The binder covers a largely β-stranded surface of a lipocalin family protein from Psychroserpens algicola, where hydrophobic side chains lie among acidic and polar loops. It is a nanobody, numbered here sequentially along its chain, as is the target.

Target sequence: MKTIKHLGLLVLALLTINCSGDDDNNSDGELTVRELLISGKWYNESVTPGSYTDCEKMSYIQFSNNGTFTIENFEIVAGNCESFGINTASFTLTNNTDITISFEGDTINAEIISITENLLTINTDNDETVVFDKIEG

Starting nanobody: EVQLVESGGGLVQAGGSLGLSCSASGLTFDLYTFGWYRQAPGKQREFVARISRSGNAYYADTVKGRFTISRDNAKNTVYLQMNSLKPEDTAVYYCSSFEIFLPWYWGQGTLVTVSS

In silico complex, binder last:
């Protein structure tokens, strides 16, 4: 019984390495979750379930280094997008994920799902997912 | 689908009293702050009262001592008792639900007219 010899010719493909979009030169200095969180206003972008109107996307939250939480809500009133005023509270950040807001005698919790310089995604204690960005509107 | 439905509006003479109620459905009532806002013709909608999840009440200065907000979590209902009414209290009164990270929900409003 003769063994059949298969001569497999492996063609060594020349690997042309494209340095396409090498972003290893991105700015250094990883920001902490806290530094990202306090980096300015976070405007409403999307909510699931549900959606925002363009006017509601003017609404923002802000976390300040001194532990202050700020919210300003906007809504259409007689055809105009109007502020309903600014409310303040205190916040803490625990384990780089858990936001606790103390507001009007209540404790309100949220979990940071992801955060970058431009996007913040949280889950609320009401099981809703909210996305904020840095762009008013 | 979240719905807030106000009732109890009407015509009342100055110095009188009126009770408003707001029935909520399509949300977990206990997890929301609720409030009352009002809008007079040609004016911006203004804050009247808010009641936190735990029942802490907050009032605009213009209504303190005259208005009382309350909630009944078993009935999914928010109340606004308005006493010592003035013509300046004439407005459409809106129930709202508020959660600090979420969009606001609004009722359709109920008209209160206070005659002098």
């Amino acid at each position: 019984m003769k063994t059949i010899k298969h001569l497999g010719l492996l063609v060594l493909a020349l690997l042309t390495i494209n340095c396409s979009g090498d972003d290893d030169n991105n700015s250094d200095g990883e920001l902490t979750v806290r530094e990202l969180l306090i980096s300015g206003k976070w405007y409403n972008e999307s909510v699931t379930p549900g959606s925002y109107t363009d006017c509601e996307k003017m609404s923002y939250i802000q976390f300040s280094n001194n532990g202050t939480f700020t919210i300003e809500n906007f809504e259409i009133v007689a055809g105009n997008c109007e502020s309903f005023g600014i409310n303040t509270a205190s916040f803490t950040l625990t384990n780089n994920t858990d936001i606790t807001i103390s507001f009007e005698g209540d404790t309100i919790n949220a979990e940071i799902i992801s955060i970058t310089e431009n996007l913040l995604t949280i889950n609320t204690d009401n099981d809703e997912t909210v996305v904020f960005d840095k762009i008013e509107g | 689908e979240v719905q807030l439905v106000e009732s109890g509006g009407g015509l009342v003479q100055a110095g009188g009293s009126l009770g408003l109620s707001c029935s909520a459905s399509g949300l977990t009532f206990d997890l929301y702050t609720f409030g009352w806002y009002r809008q007079a013709p040609g004016k911006q909608r203004e804050f009247v009262a808010r009641i936190s999840r735990s029942g802490n009440a907050y009032y605009a200065d213009t209504v303190k001592g005259r208005f009382t907000i309350s909630r009944d979590n078993a009935k999914n209902t928010v109340y606004l008792q308005m006493n010592s009414l003035k013509p300046e209290d004439t407005a459409v009164y809106y129930c709202s639900s508020f959660e600090i990270f979420l969009p606001w929900y609004w009722g359709q409003g109920t008209l209160v007219t206070v005659s002098s």

At the outset, the binder's CDR3 lay against target Phe69, Ile101, Phe103 and Ile108, its CDR2 met target Glu104 and Asp106, and its CDR1 touched target Asn126. All structures and shifts in binding described here were computed, and none was checked by measurement. Every mutation was in the binder, and each candidate was compared with the working design, the best up to that point.

## Candidate 1

Leu31 to Ile, Ser54 to Met and Phe98 to Ala were together predicted to diminish binding. Leu31 had rested against target Asn126, Ser54 had hydrogen-bonded to target Asp106, and Phe98 had packed against target Phe103. Losing a hydroxyl and an aromatic ring may have mattered, but the mutant could not be placed reliably, leaving the cause open. The starting sequence remained the working design.

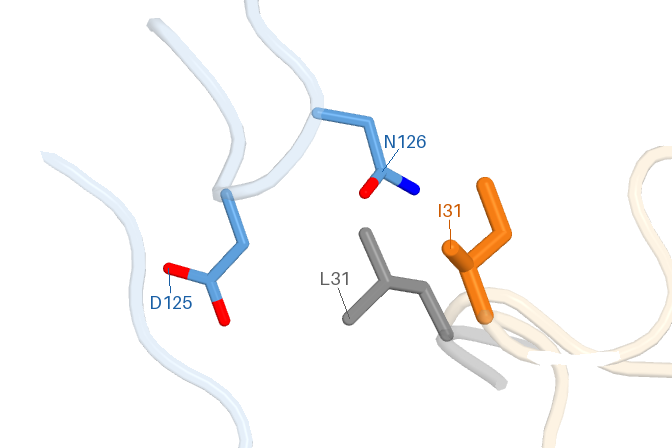
Leu31 to Ile near target Asp125 and Asn126, with the old side chain gray, the new one orange and target residues blue. In every panel, a dashed line is a polar contact in that particular model; the text counts only contacts that most of the models share.

## Candidate 2

With Arg50 to Asn, Ile100 to Glu and Leu102 to Tyr, computed binding went down sharply. Arg50 had formed a salt bridge with target Glu104, Ile100 had sat in the hydrophobic patch around target Phe69, and Leu102 had touched target Thr124 and Glu128. Removing an ion pair and bringing a carboxylate into nonpolar surroundings could both be costly, although no trustworthy pose emerged to show it. The set was dropped.

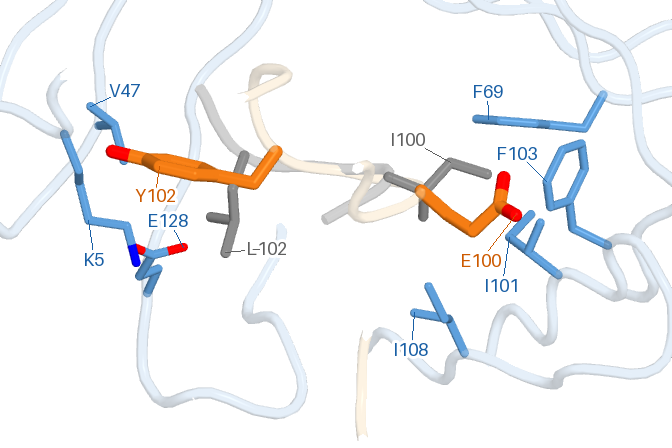
Leu102 to Tyr and Ile100 to Glu, with target Phe69, Ile101, Phe103, Ile108 and Glu128.

## Candidate 3

Tyr58 to Asn and Leu102 to Ser were predicted to stabilize the complex. In CDR2, Asn58 only grazed target Glu104, giving up the tyrosine's packing and hydrogen bond. In CDR3, Ser102 replaced leucine's packing with hydrogen bonds to target Asn126 and Glu128, and binder Tyr32 also bonded to that glutamate. A hydroxyl plausibly suited this polar edge, though the mutations were not separated. Both entered the working design.

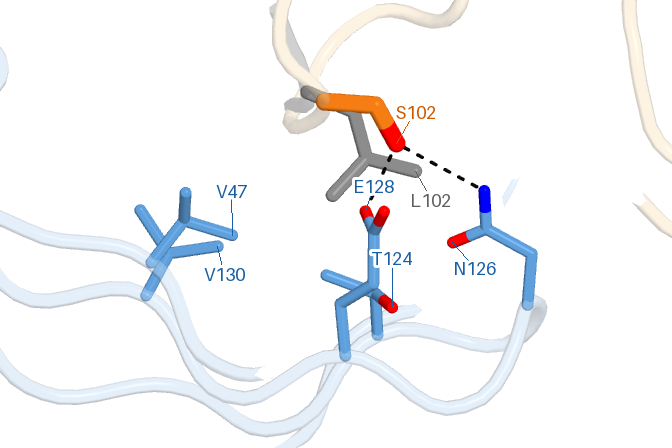
Leu102 to Ser beside target Thr124, Asn126 and Glu128.

## Candidate 4

Asn56 to Val left computed binding essentially unchanged. The CDR2 asparagine had hydrogen-bonded to the backbone of target Glu104, which valine scarcely reached. That bond apparently contributed little, and Asn56 stayed.

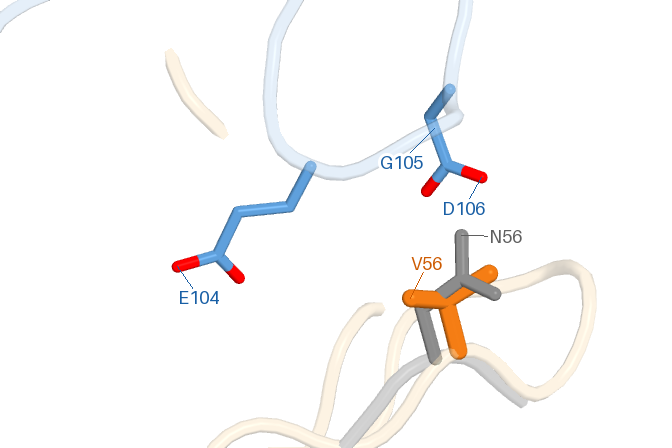
Asn56 to Val near target Glu104, Gly105 and Asp106.

## Candidate 5

Pro103 to Arg was predicted to boost binding. The CDR3 proline had packed against target Val47 and Tyr52; arginine instead made a salt bridge with target Glu56 and a hydrogen bond to the backbone of target Ser51. Its reach and positive charge probably suited this acidic surface, even though binder Tyr32 and Ser102 each lost a hydrogen bond. Arg103 was carried forward.

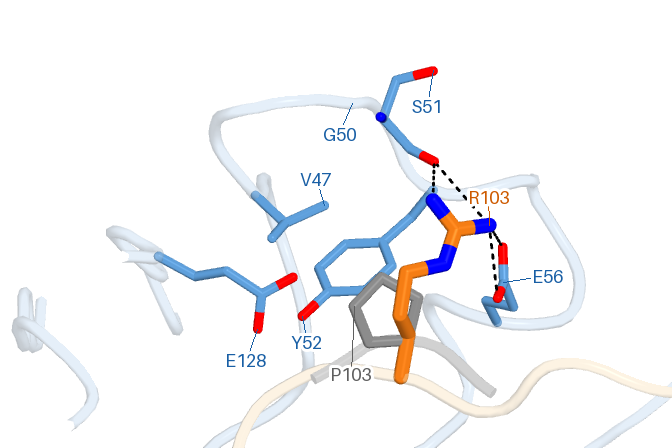
Pro103 to Arg with target Val47, Ser51, Tyr52 and Glu56.

## Candidate 6

Computed binding went up with Leu31 to Asn, Phe34 to Met and Glu99 to Tyr. Glu99 had put a negative charge close to target Asp125 and Glu128. Tyrosine removed it, added packing against target Ile108, and hydrogen-bonded to both the side chain and backbone of Asp125. In CDR1, Asn31 added a hydrogen bond to target Asn126, while position 34 had no lasting contact before or after. Relieved repulsion and new bonds offered a likely explanation, but the gain belonged to the set, and all three were kept.

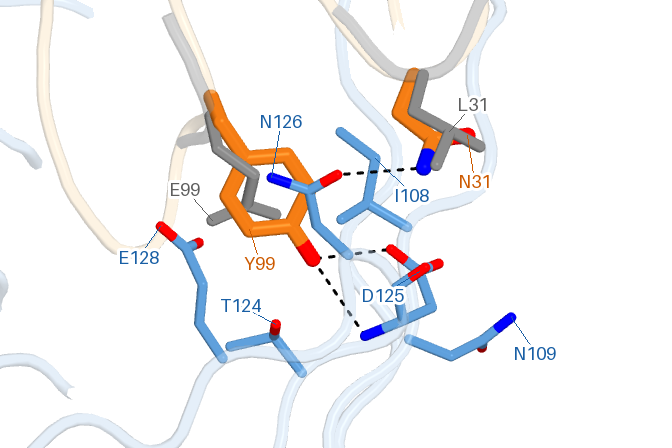
Glu99 to Tyr and Leu31 to Asn around target Ile108, Thr124, Asp125, Asn126 and Glu128.

## Candidate 7

Asn56 to Ser was predicted to leave binding much as it was. Like valine, the shorter serine lost the bond to the backbone of target Glu104, again suggesting that this contact was dispensable. The working design retained asparagine.

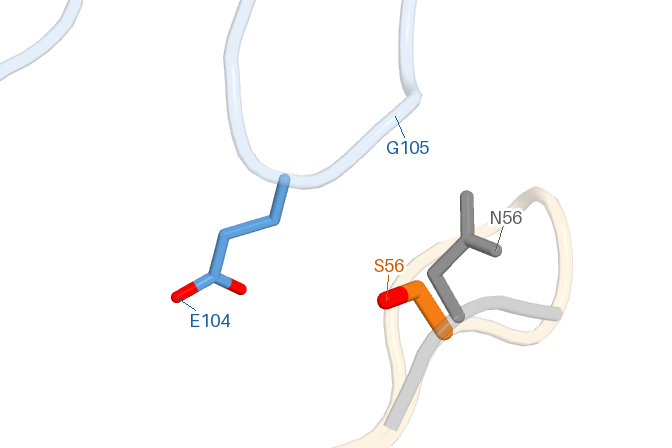
Asn56 to Ser beside target Glu104 and Gly105.

## Candidate 8

Asp30 to Ser, Thr33 to Ala and Trp104 to Ile made no appreciable difference to computed binding. The two CDR1 positions had little or no target contact. In CDR3, isoleucine still packed against target Asn73 but lost tryptophan's hydrogen bond to it and its contact with target Phe84. Binder Phe101 gained a contact with target Ile61, perhaps compensating. None was adopted.

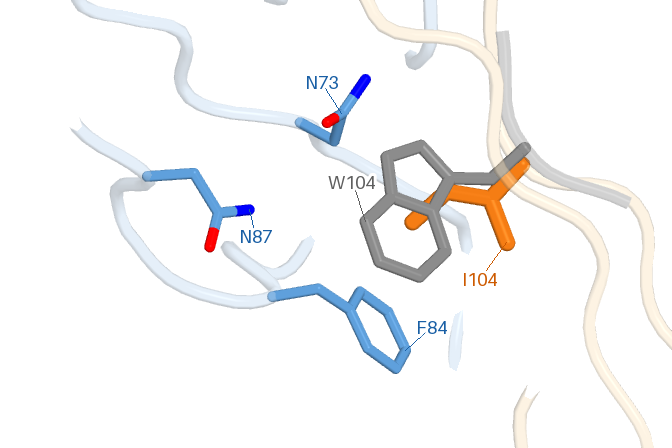
Trp104 to Ile with target Asn73, Phe84 and Asn87.

## Candidate 9

For Ala57 to Thr, computed binding held steady. Neither side chain at this CDR2 position made a persistent target contact, so the added hydroxyl presumably had nothing to offer the interface. Ala57 remained.

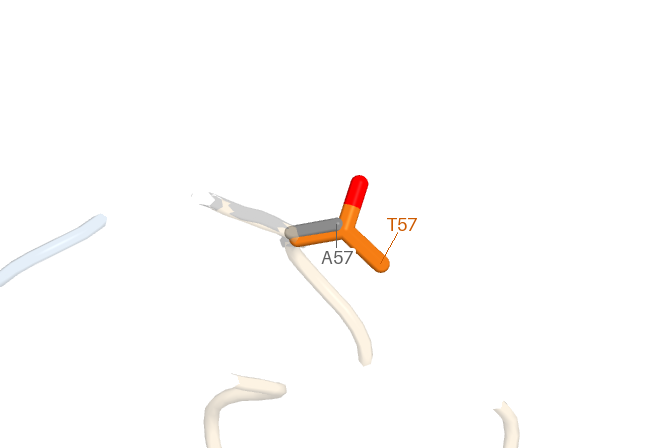
Ala57 to Thr, with no target residue close enough to be drawn.

## Candidate 10

Asn31 to Gln and Ser54 to His were predicted to destabilize the complex severely. Glutamine touched target Asn126 without asparagine's hydrogen bond. Histidine kept one bond to target Asp106, but lost the backbone bond to it and serine's bond to target Gly105. Neighboring contacts shifted too, including a new salt bridge from binder Arg53 to Asp106. Both sites may have depended on short side chains for their bonding geometry. The pair was discarded.

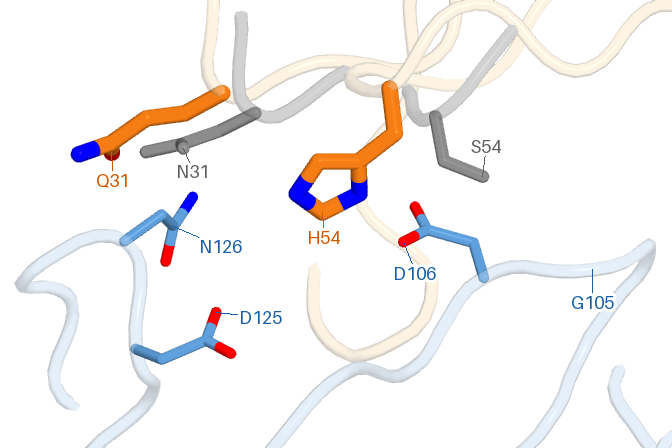
Ser54 to His and Asn31 to Gln near target Gly105, Asp106, Asp125 and Asn126.

## Candidate 11

Thr33 to Ile with Phe98 to Leu was predicted to be about neutral. Leu98 lost the packing that phenylalanine had made against target Phe103, while Ile33 packed against that ring, which threonine had only brushed. One hydrophobic contact may have stood in for the other. The working design was unchanged.

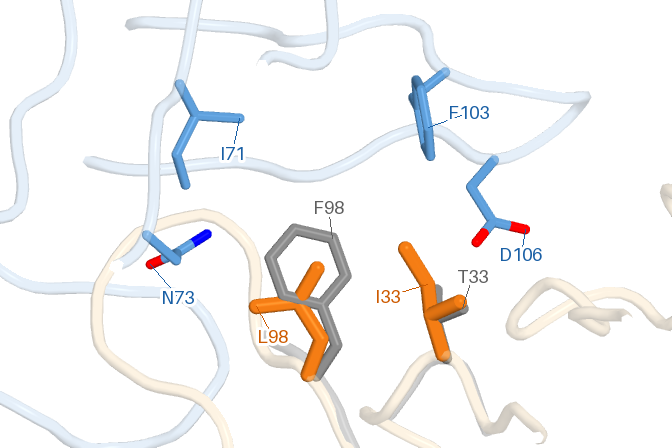
Thr33 to Ile and Phe98 to Leu with target Ile71, Asn73, Phe103 and Asp106.

## Candidate 12

Arg53 to Gly sent computed binding down. The CDR2 arginine had packed against target Asp106 and Ile108, bonded to the backbone of target Thr107 and formed a salt bridge with target Asp125. Glycine preserved only a main-chain bond to Asp106. The long cationic side chain seemed valuable for spanning two acidic loops, and glycine may also have loosened CDR2. Arg53 stayed.

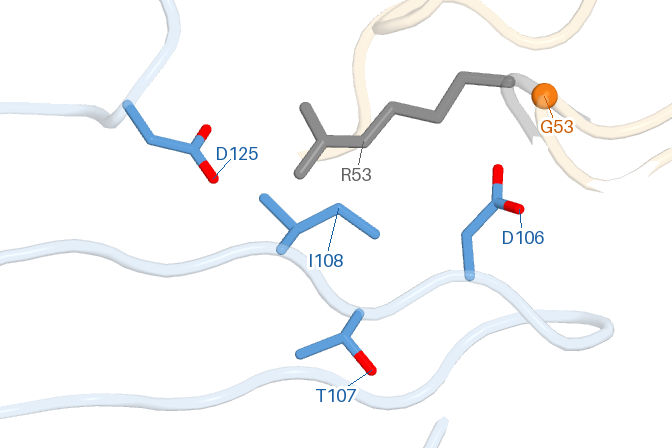
Arg53 to Gly among target Asp106, Thr107, Ile108 and Asp125.

## Candidate 13

Ser52 to Tyr and Phe101 to Leu were predicted to diminish binding. Tyrosine packed against target Phe103 and Glu104 but lost serine's hydrogen bonds to target Glu104 and Asp106, and binder Arg50 lost its salt bridge. Leucine stayed in the hydrophobic patch without reaching target Ile99 or Ala110. Either the disturbed polar network or the thinner packing could have been responsible, and neither mutation was kept.

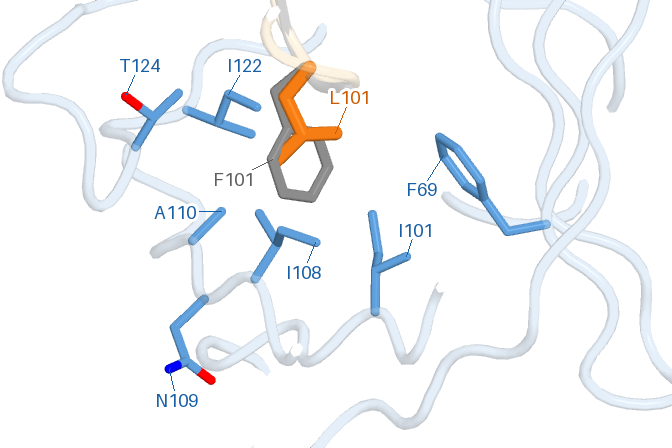
Phe101 to Leu against target Phe69, Ile101, Ile108, Ala110, Ile122 and Thr124.

## Candidate 14

Computed binding went down with Asn31 to Ser, Tyr99 to Ser and Ile100 to Val. Both serines bonded to target Asn126, Ser31 through its backbone, but tyrosine's bonds to target Asp125 and its packing against target Ile108 and Thr124 disappeared. Valine no longer reached target Ile71 or Phe103. The smaller side chains probably left the surface underfilled, in shares that could not be distinguished. The working design stood.

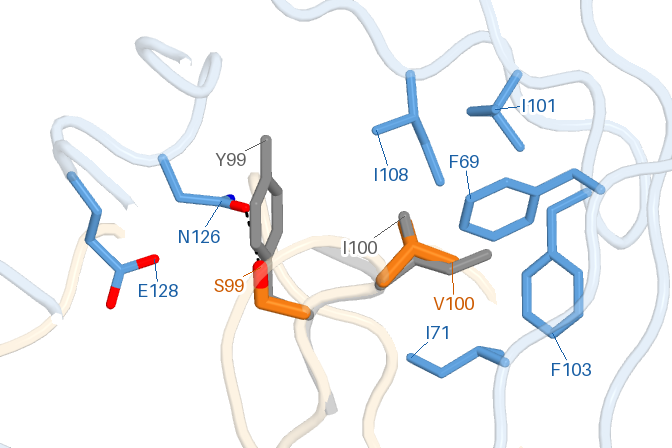
Ile100 to Val and Tyr99 to Ser near target Phe69, Ile71, Phe103, Ile108 and Asn126.

## Candidate 15

Asn31 to Thr and Phe101 to Val were predicted to destabilize the complex. Threonine lacked the hydrogen bond to target Asn126, and binder Tyr32 lost its hold there too. Valine touched only target Phe69 and Ile122, a fraction of what phenylalanine had covered. This fitted a need for bulk at binder position 101, though the CDR1 losses could also have counted. Both were set aside.

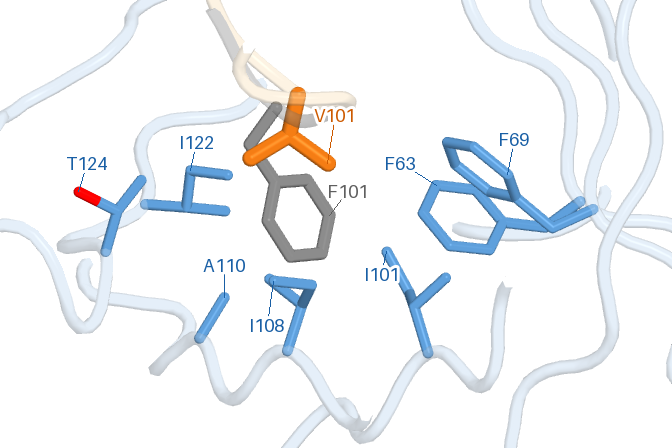
Phe101 to Val with target Phe69, Ile101, Ile108, Ala110 and Ile122.

## Candidate 16

Ser52 to Asp was predicted to diminish binding greatly. Serine had hydrogen-bonded to target Asp106 and the backbone of target Glu104. Aspartate lost both bonds and set its own negative charge against Asp106, so repulsion probably compounded the loss of a donor. Ser52 was retained.

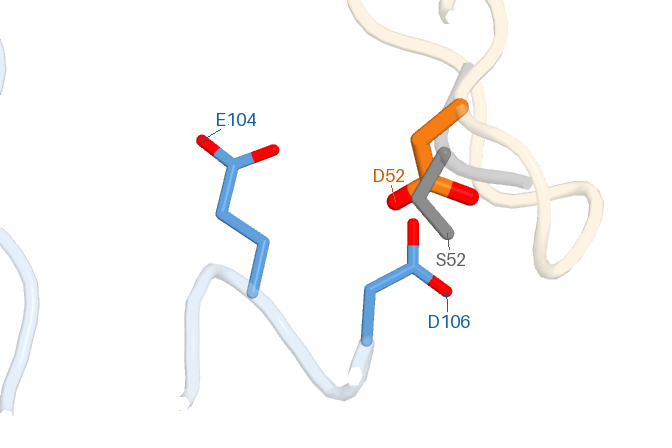
Ser52 to Asp beside target Glu104 and Asp106.

## Candidate 17

Ile100 to Phe lowered computed binding. The ring kept all of isoleucine's partners and added target Ala89 and Ile101, while binder Phe98 lost contact with target Phe103 and binder Ser102 lost a backbone bond to target Tyr52. The extra bulk may have displaced the rest of CDR3, so broader packing at one position did not ensure a better fit. Ile100 stayed.

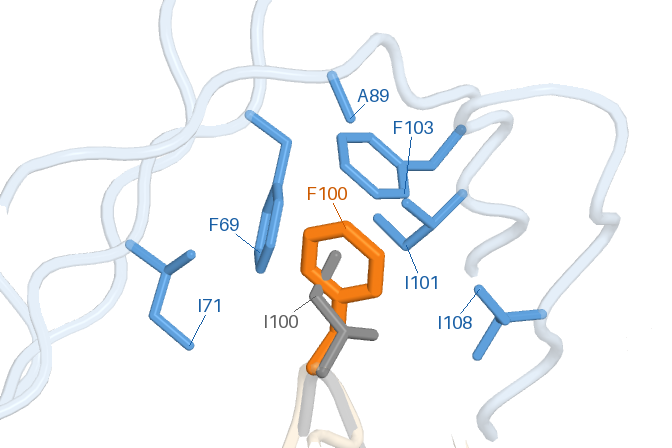
Ile100 to Phe among target Phe69, Ile71, Ala89, Ile101, Phe103 and Ile108.

## The resulting design

Candidate 6 was the best overall, with a confidently modelled interface and much stronger predicted binding than the start. It carried Leu31 to Asn, Phe34 to Met, Tyr58 to Asn, Glu99 to Tyr, Leu102 to Ser and Pro103 to Arg.

Final nanobody: EVQLVESGGGLVQAGGSLGLSCSASGLTFDNYTMGWYRQAPGKQREFVARISRSGNANYADTVKGRFTISRDNAKNTVYLQMNSLKPEDTAVYYCSSFYIFSRWYWGQGTLVTVSS

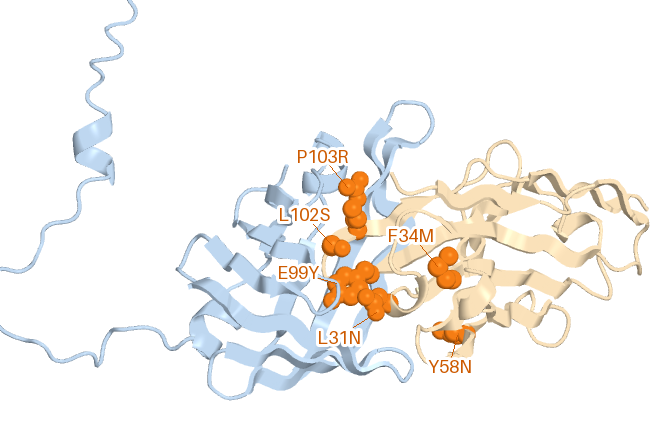
The whole final complex, with the target pale blue, the binder pale orange and side chains that differ from the start as orange spheres.

The predictions favored a hydrophobic CDR3 tip fitted to the patch around target Phe69 and Ile108, with medium-sized Ile100 beside aromatic Phe101. Around it they favored positive charges facing the target's acids: binder Arg53 to Asp125, Arg103 to Glu56, and Arg50 to Glu104. They also favored hydrogen-bond donors, with the binder's small Ser52 and Ser54 at target Asp106, Asn31 at target Asn126, Tyr99 at target Asp125 and Ser102 at target Glu128. Several of these preferences rested on combined mutations, whereas the effects at binder positions 52, 53, 100 and 103 were each seen alone.

Binder positions 56 and 57 tolerated the substitutions tried. The predictions argued against placing acids beside the target's carboxylates or in its hydrophobic patch, enlarging the CDR2 serines, stripping away Arg53, shrinking Phe101, or overfilling the space occupied by Ile100.